The target was the bifunctional protein GlmU, possibly a single domain of it.

Target sequence: MQAIILAGGKGRRLLPYTTVLPKPLMPIGDYSILEVILRQLKHYGFGRVTISTGYLHELIHAYLNSNKSLGLELSYSHEDSPLGTIGPLRLLEKLDDTFLVMNGDILTDINYRNLIESHKKKKAVATVATYQRDVNIDFGVLEKGADQKIVAFKEKPTFHFDVSMGVYVFSKKILDYVPDGEPFGFDQLMYTLTGEKAAVYSYPHTGYWLDIGRPDDYARSIEEFERYKDRFLP

Starting nanobody (VHH) binder, numbered sequentially along the chain: EVQLVESGGGLVQTGGSLRLSCTASGSISSFNLIGWYRQVPGTQYELVAGILLHVLTKYEDSVKGRFTISRDNAKNTLYLQMNSLKPEDTGMYYCAGYIAKSLSDSWGQGTQVTVSS

The predicted pose of the binder on its target:
Amino acid sequence: MQAIILAGGKGRRLLPYTTVLPKPLMPIGDYSILEVILRQLKHYGFGRVTISTGYLHELIHAYLNSNKSLGLELSYSHEDSPLGTIGPLRLLEKLDDTFLVMNGDILTDINYRNLIESHKKKKAVATVATYQRDVNIDFGVLEKGADQKIVAFKEKPTFHFDVSMGVYVFSKKILDYVPDGEPFGFDQLMYTLTGEKAAVYSYPHTGYWLDIGRPDDYARSIEEFERYKDRFLP
Amino acid sequence: EVQLVESGGGLVQTGGSLRLSCTASGSISSFNLIGWYRQVPGTQYELVAGILLHVLTKYEDSVKGRFTISRDNAKNTLYLQMNSLKPEDTGMYYCAGYIAKSLSDSWGQGTQVTVSS
Repeated sequence: MQAIILAGGKGRRLLPYTTVLPKPLMPIGDYSILEVILRQLKHYGFGRVTISTGYLHELIHAYLNSNKSLGLELSYSHEDSPLGTIGPLRLLEKLDDTFLVMNGDILTDINYRNLIESHKKKKAVATVATYQRDVNIDFGVLEKGADQKIVAFKEKPTFHFDVSMGVYVFSKKILDYVPDGEPFGFDQLMYTLTGEKAAVYSYPHTGYWLDIGRPDDYARSIEEFERYKDRFLP
Repeated sequence: EVQLVESGGGLVQTGGSLRLSCTASGSISSFNLIGWYRQVPGTQYELVAGILLHVLTKYEDSVKGRFTISRDNAKNTLYLQMNSLKPEDTGMYYCAGYIAKSLSDSWGQGTQVTVSS
């Protein structure tokens, strides 16, 4: 199985004066988040992994060269200018008919094999792993009808949204929609695919998903990783 | 809480050398990131040299080839060998590190390096 890890975003300040680390190299436990992802992919039977790099690519190369014990066939794709979330896929020469794409800065316990199998079973063009995000409003929320009449009241309601986890499975034919040499993001791909009524499905995940680039999520990921290490590194 | 104590600063002439030491009160291998930072008066802190994720060494461009970071885990000590010093290297040098498991950083009190013309 083939996976592409998107590691091209700009670095984040993790500590005072640590703006030099790309997000995939943010530490978690005794590892980087990128190493956690790679160990997960190996566990689920991925043999070929491409790291799509941009900003600070030298650090990512040096890190992975220092850590060759993973037993994965690693390759690199570098963009000289930002091509967006999906654009870098046009730089790759040996894409399988079905492949995983994911952001390099997430902590999850998703079963990547089941995700691939779901995509194939549905004969999907694209499958998006989704997670429910809750939004709390810490006030009374009023619903208004015509003429400003108040018709409902909810005290401190919670709203639920299905959001993209940054973990995808694509069929190779999505490349027919991706322009050469231009920035092309996940939003543009989704707009195009849904507008053409292509076979795009969600894969709901109810376990853990934390975006390491968000300060609150990162703090929580440190605690969750140490407490449930075997879930993240089976 | 791991404490860091620097030593080895001082006054040196242009072209000279200094070796800074940073001793940890606990295991220095507990740090996911550890390195040397400097502050030139009127500026913010900048990373001079660091050991990142236990395996990477990173240097500020202006010190590459002149400075060497190393550590001795048995002695819980981090070193910065500074060669071919320039007046621009003058500043307060801090040993600092980050421990992800506790979401905490540690900073030493600093050691002054002064490079005279």

The structures of the complexes and all effects on binding were computed, not measured.

## Mutant 1

The binder was modified by Lys58 to Met and Tyr98 to Val, and its predicted affinity rose. In CDR2, Lys58 had only grazed the target's Val20 and Leu59, whereas Met lay against Leu21 and Leu59, an oily patch that probably suited an uncharged side chain. In CDR3, Val98 exchanged the tyrosine's contacts with target Leu15 and Pro27 for Pro16 and Tyr17. Both mutations were carried forward, their separate contributions unknown.

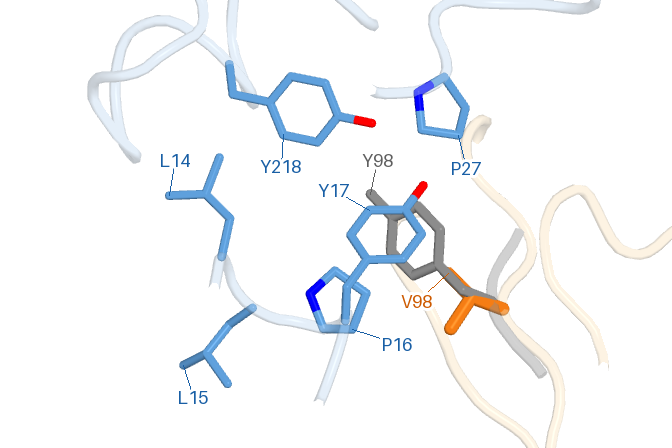
Tyr98 to Val near target Pro16, Tyr17 and Pro27, with the old side chain gray, the new one orange and target residues blue. These views use one predicted model apiece and draw its polar contacts as dashes; some don't hold up in repeat predictions, and the text doesn't count them.

## Mutant 2

For target binding, Leu52 to Ser with Ser104 to Phe was predicted to be highly detrimental. Leu52 in CDR2 had rested on the target's Leu21 and Pro27, while Ser104 in CDR3 only brushed target Pro16. The mutant could not be placed reliably. A small polar serine may have left the hydrophobic patch uncovered, though the bulky phenylalanine could also have interfered. Mutant 1 remained the best design so far.

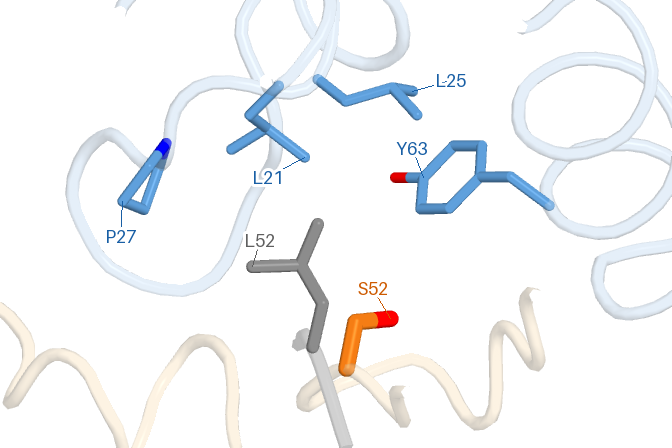
Leu52 to Ser beside target Leu21, Leu25, Pro27 and Tyr63.

## Mutant 3

The computed binding call for Leu33 to Asn with Leu103 to Ser was a large loss. Leu33 in CDR1 had contacted the target's Tyr17, and Leu103 in CDR3 had met its Pro16, Tyr218, Ala219 and Ile222. Both greasy side chains became polar, plausibly weakening these contacts, and no dependable pose emerged. Neither mutation was kept.

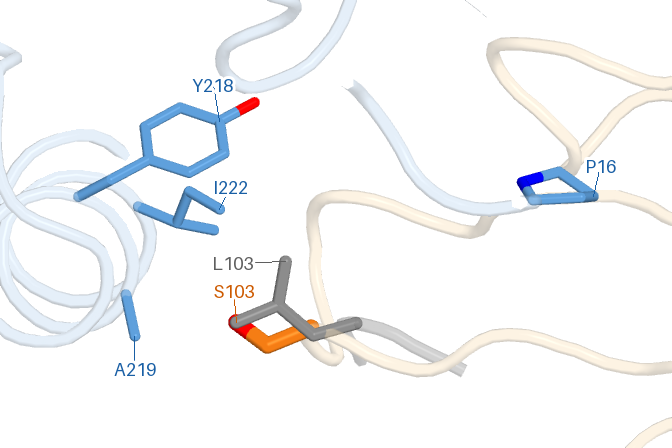
Leu103 to Ser among target Pro16, Tyr218, Ala219 and Ile222.

## Mutant 4

With Leu53 to Tyr and Leu103 to Ser, the binder's modelled affinity fell. In CDR2, Tyr53 retained the leucine's contacts with target Pro27, Tyr31, Ser32 and Tyr63, and added hydrogen bonds to the backbone of Leu25 and Met26. However, the binder's Val55 lost target Tyr63, and Ser103 merely skimmed target Ile222. The pair was dropped. Since this mutant held a pose with Ser103, Asn33 was the likelier problem in mutant 3.

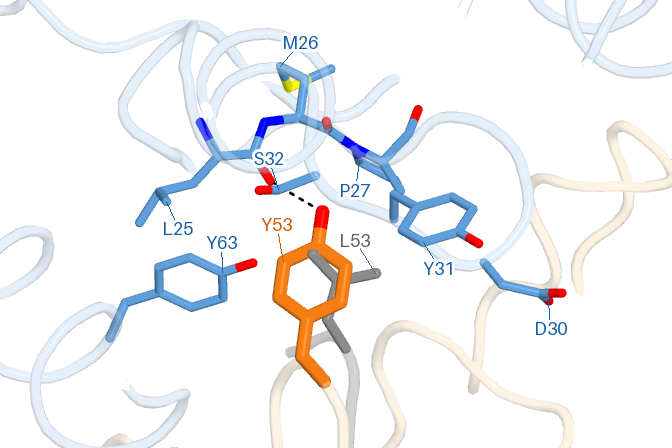
Leu53 to Tyr among target Leu25, Met26, Pro27, Tyr31, Ser32 and Tyr63.

## Mutant 5

As far as predicted binding went, Asn32 to Ser with Leu103 to Gly was beneficial. In CDR1, Ser32 stayed against the target's Pro27 but lacked the asparagine's hydrogen bond to the backbone of target Gly29, a residue that the binder's Ala100 now touched. Gly103 kept only faint contact with target Tyr218 and Ile222. These mostly reduced contacts did not explain the gain, though it showed that Leu103 was dispensable here. This became the best design so far.

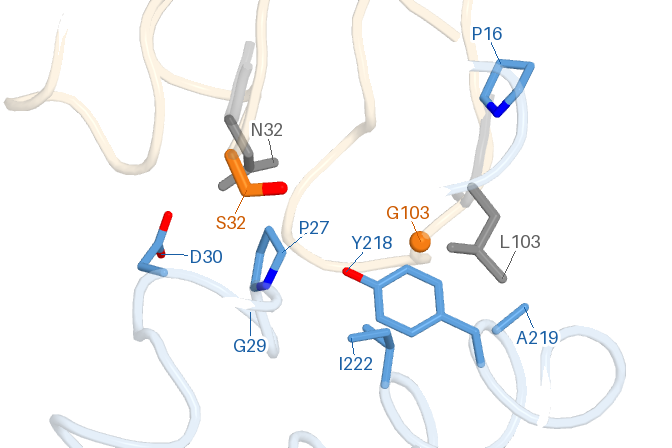
Leu103 to Gly and Asn32 to Ser, with target Pro27, Gly29, Tyr218 and Ile222.

## Mutant 6

For Leu33 to Gly with Gly103 to Leu, the prediction was a steep loss of binding. Leu33 had by now settled against the target's Leu14, and Gly103 hardly reached the target. The mutant had no trustworthy pose and was discarded. Earlier designs had accommodated Leu103, so suspicion fell on removing the side chain at 33, which could both forfeit a hydrophobic contact and loosen CDR1.

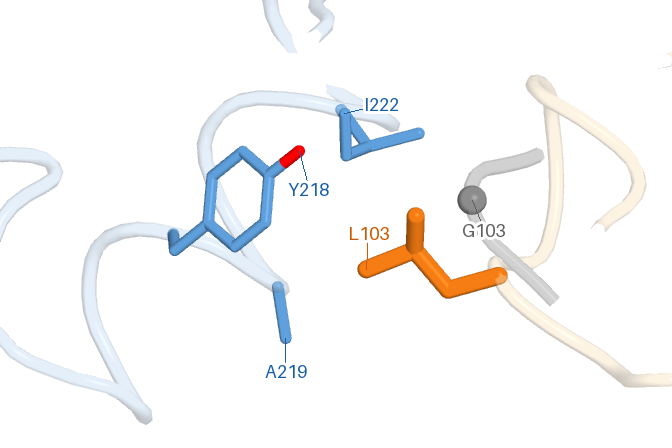
Gly103 to Leu near target Tyr218, Ala219 and Ile222.

## Mutant 7

The binder received Leu52 to Lys and Leu53 to Ser, and its expected affinity dropped sharply. Together these leucines had covered the target's Leu21, Pro27, Tyr31, Ser32 and Tyr63. A charge and a small hydroxyl were probably poor substitutes on this largely nonpolar surface, and the complex could not be modelled convincingly. Both leucines stayed.

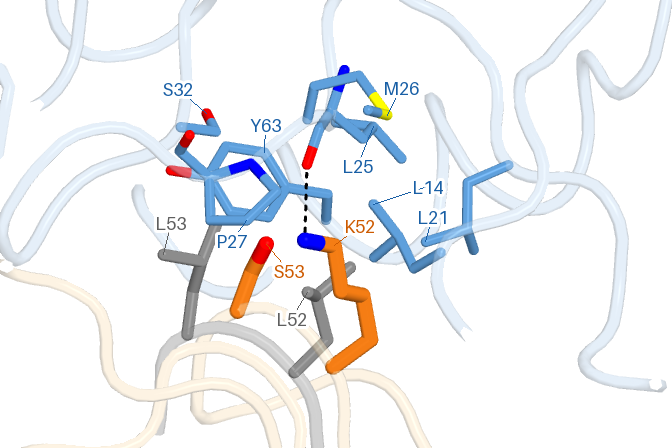
Leu53 to Ser and Leu52 to Lys near target Leu21, Pro27, Ser32 and Tyr63.

## Mutant 8

In binding terms, Leu53 to Arg with Gly103 to Ser was computed to be very harmful. No reliable pose was found, and the pair was rejected. Position 103 had been marginal to the interface, and serine there had allowed a pose in mutant 4. The likelier cause was placing a long, charged arginine where Leu53 had nestled among the target's Pro27, Tyr31 and Tyr63.

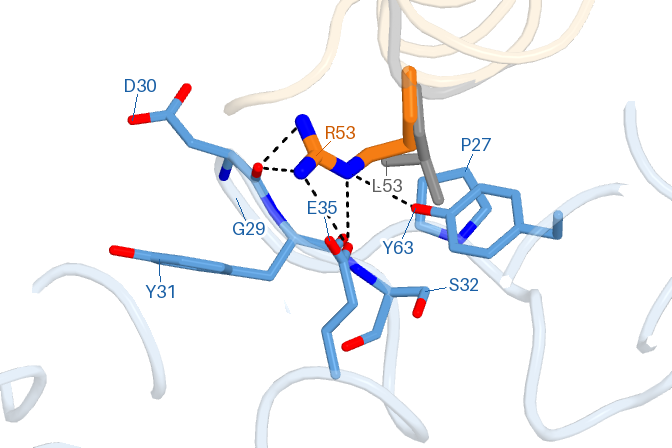
Leu53 to Arg with target Pro27, Asp30, Tyr31, Glu35 and Tyr63.

## Mutant 9

The modelled verdict on Ser29 to Arg with Leu53 to Asp was a large loss. Ser29 in CDR1 had lightly touched the target's Asp30, but without a credible pose there was no evidence that arginine paired with it. Asp53 would have put a carboxylate against the target's proline and tyrosine rings, where shedding water is costly. Mutant 5 remained the best design so far.

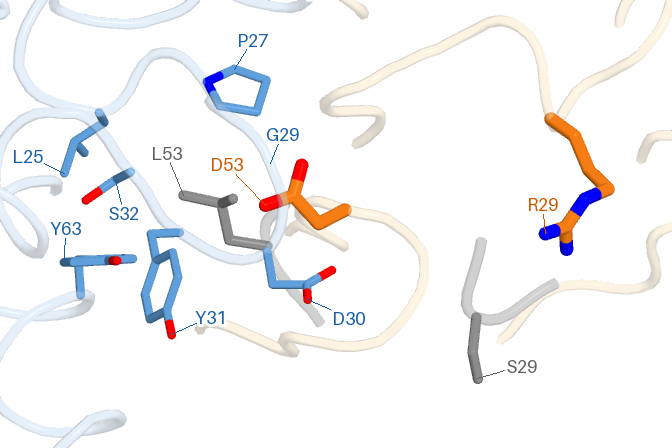
Leu53 to Asp and Ser29 to Arg near target Pro27, Asp30, Tyr31 and Tyr63.

## Mutant 10

CDR3 was altered by Gly97 to Leu and Val98 to Ile, and predicted affinity declined. Position 97 made no consistent target contact before or after. Ile98 leaned on the target's Tyr17, whereas Val98 had been touching Leu14. The binder's Asp105 and Trp107 gained hydrogen bonds to target Tyr17, while its Ala100 lost target Gly29. The contacts offered no clear reason for the decline, and neither mutation was retained.

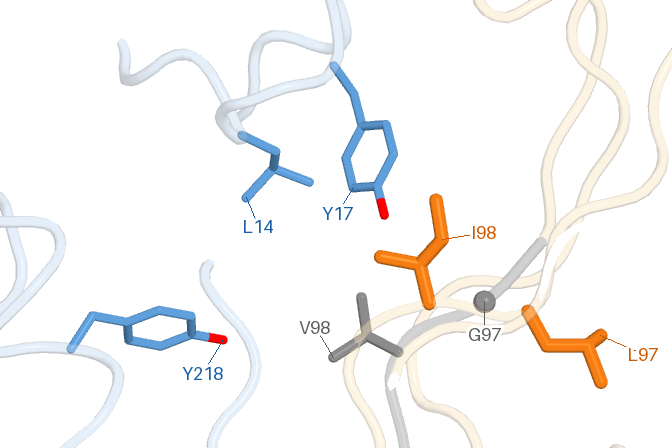
Val98 to Ile and Gly97 to Leu with target Leu14, Tyr17 and Tyr218.

## Mutant 11

For binding, Leu33 to Ile with Leu53 to Pro was expected to be strongly detrimental. Leu33 had lain on the target's Leu14, and Leu53 in the site between its Pro27 and Tyr63. The mutant could not be positioned with any certainty and was set aside. Both replacements were nonpolar, so shape may have mattered: isoleucine branches nearer the backbone, and proline is shorter and constrains the loop.

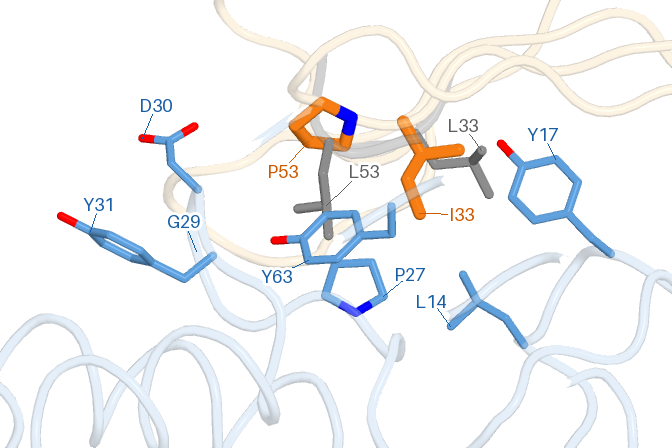
Leu53 to Pro and Leu33 to Ile, laid onto the earlier design's pose, with target Leu14, Pro27, Tyr31 and Tyr63.

## Mutant 12

The predicted binding call for His54 to Arg with Ser102 to Lys was a gain. In CDR2, His54 had hydrogen-bonded to the target's Asp30, and Arg54 bonded to that residue's backbone. In CDR3, Lys102 only brushed target Ile222, much as serine had. The pose shifted, bringing the binder's Ser32 into a hydrogen bond with target Tyr17, its Leu56 onto target Tyr63 and its Val98 onto target Pro16. Added positive charge may have suited the target's nearby Asp30 and Glu226, although neither new residue formed a salt bridge. This became the best design so far.

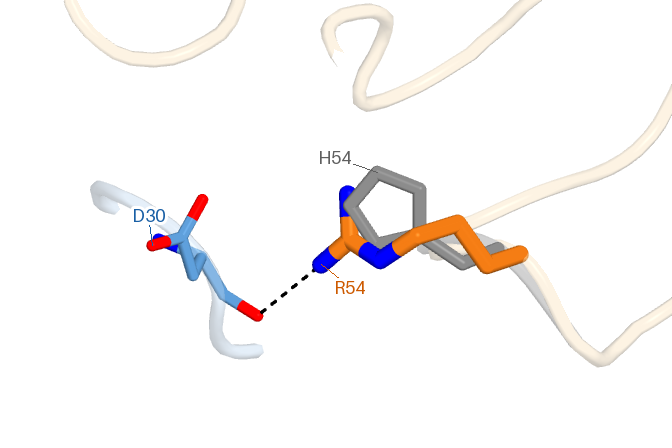
His54 to Arg beside target Asp30.

## Mutant 13

After Leu33 to Ile and Leu53 to Ile, the binder's computed affinity fell steeply. Ile33 contacted the target's Leu14 instead of Tyr17. Ile53 kept target Ser32 and Tyr63 but lost Pro27 and Tyr31. The binder's Leu52 also left target Pro27, and its Ser32 lost the bond to target Tyr17, despite new framework contacts from Tyr37 to target Leu15 and Thr19. With hydrophobicity essentially unchanged, leucine's shape appeared important at one or both positions. The pair was not kept.

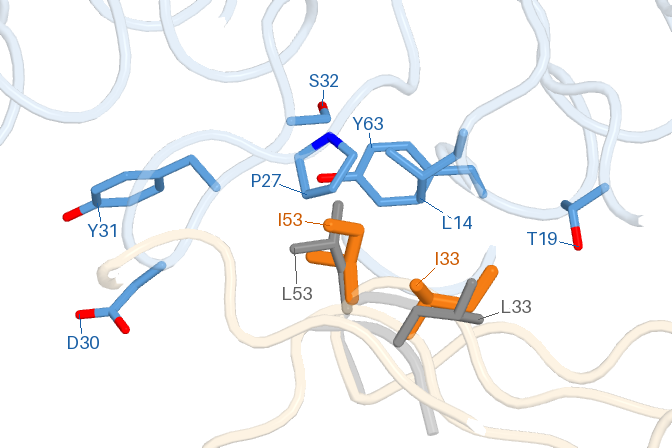
Leu53 to Ile and Leu33 to Ile with target Leu14, Pro27, Tyr31, Ser32 and Tyr63.

## Mutant 14

As for target binding, Ser32 to Gly with Leu52 to Ile was predicted to be detrimental. Gly32 had no hydroxyl to bond with the target's Tyr17 and scarcely reached its Pro27. Ile52 held target Leu21 but gave up Leu25 and Pro27. The binder shifted, and its Arg54 lost the bond to target Asp30. Fresh contacts from framework Tyr37 and Tyr45 to target Leu15, Pro16 and Thr18 apparently did not compensate. Mutant 12 remained the best design so far.

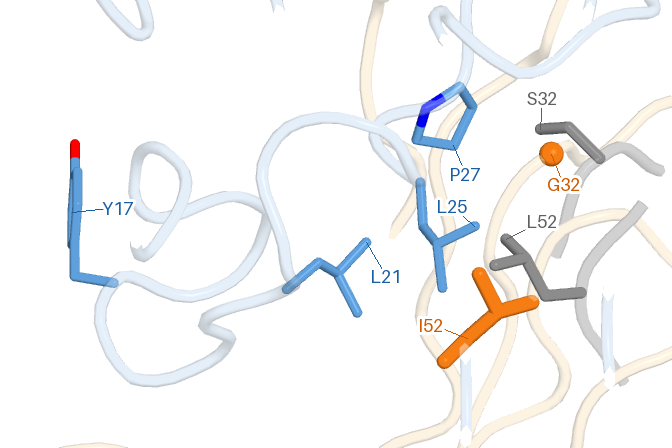
Leu52 to Ile and Ser32 to Gly near target Tyr17, Leu21, Leu25 and Pro27.

## Mutant 15

The computed call for Ser32 to Phe with Val98 to Ile was a major loss of binding. Ser32 had bridged the target's Tyr17 and Pro27, while Val98 sat against its Pro16 and Tyr17. No convincing pose was obtained, and both mutations were dropped. Ile98 had permitted a pose in mutant 10, so the phenyl ring, bulky and unable to replace the serine's hydrogen bond, was the stronger suspect.

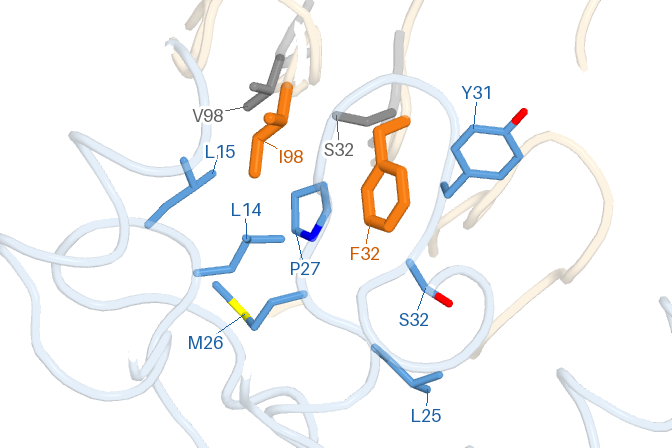
Ser32 to Phe and Val98 to Ile with target Leu14, Leu15, Pro27 and Tyr31.

## Mutant 16

The binder was changed by Ala100 to Tyr and Lys101 to Leu, and its predicted affinity fell a long way. In CDR3, Ala100 had made only glancing contacts, but Lys101 had formed a salt bridge with the target's Asp30 and lain against its Glu226. Both replacements instead met target Ile222. As the pose moved, the binder's Ser32 and Leu33 left target Tyr17 and its Leu52 left target Pro27. Losing the charge pair, adding bulk at 100, or both could have been responsible. Neither mutation was kept.

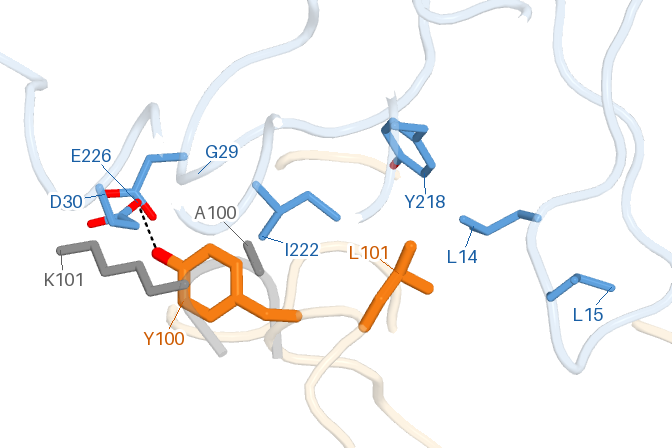
Ala100 to Tyr and Lys101 to Leu with target Asp30, Ile222 and Glu226.

## What the target wants from a binder

Mutant 12 was the best design overall, with a confidently modelled interface and far better predicted binding than the start. It carried Asn32 to Ser, His54 to Arg, Lys58 to Met, Tyr98 to Val, Ser102 to Lys and Leu103 to Gly.

Final sequence: EVQLVESGGGLVQTGGSLRLSCTASGSISSFSLIGWYRQVPGTQYELVAGILLRVLTMYEDSVKGRFTISRDNAKNTLYLQMNSLKPEDTGMYYCAGVIAKKGSDSWGQGTQVTVSS

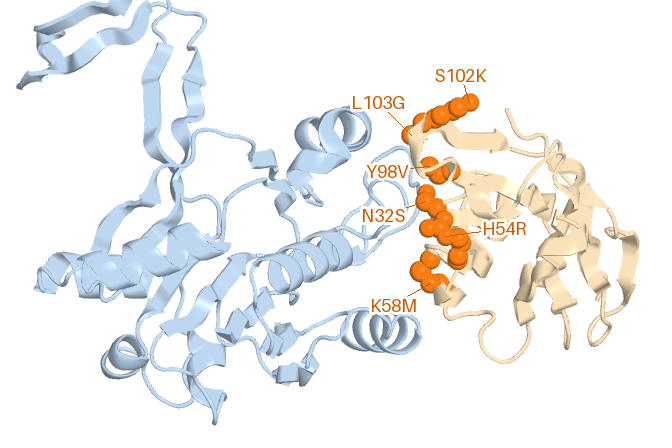
The final complex, with the target pale blue, the binder pale orange and side chains that differ from the start as orange spheres.

Every mutant carried paired mutations, so preferences at single positions were inferred. Above all, the predictions favored a hydrophobic CDR2. The binder's Leu52 covered target Leu21, Leu25 and Pro27, and its Leu53 fitted among target Pro27, Tyr31, Ser32 and Tyr63. Its Val55, Leu56 and Met58 extended that surface across target Leu59, Ala62, Tyr63 and Ser66.

Around the target's Pro16 and Tyr17, the predictions favored a small hydrogen-bonding Ser32, a leucine at 33 and a compact Val98 on the binder. At the acidic edge, they favored the binder's Lys101 paired with target Asp30, and its Arg54 bonded to that residue's backbone. Binder position 103 needed no large side chain.

The predictions argued against replacing the binder's Leu33, Leu52 or Leu53, since every mutant that did so fared worse, even with isoleucine. They also disfavored mutants that put glycine or phenylalanine at 32, enlarged Val98, or traded Ala100 and Lys101 for large uncharged residues.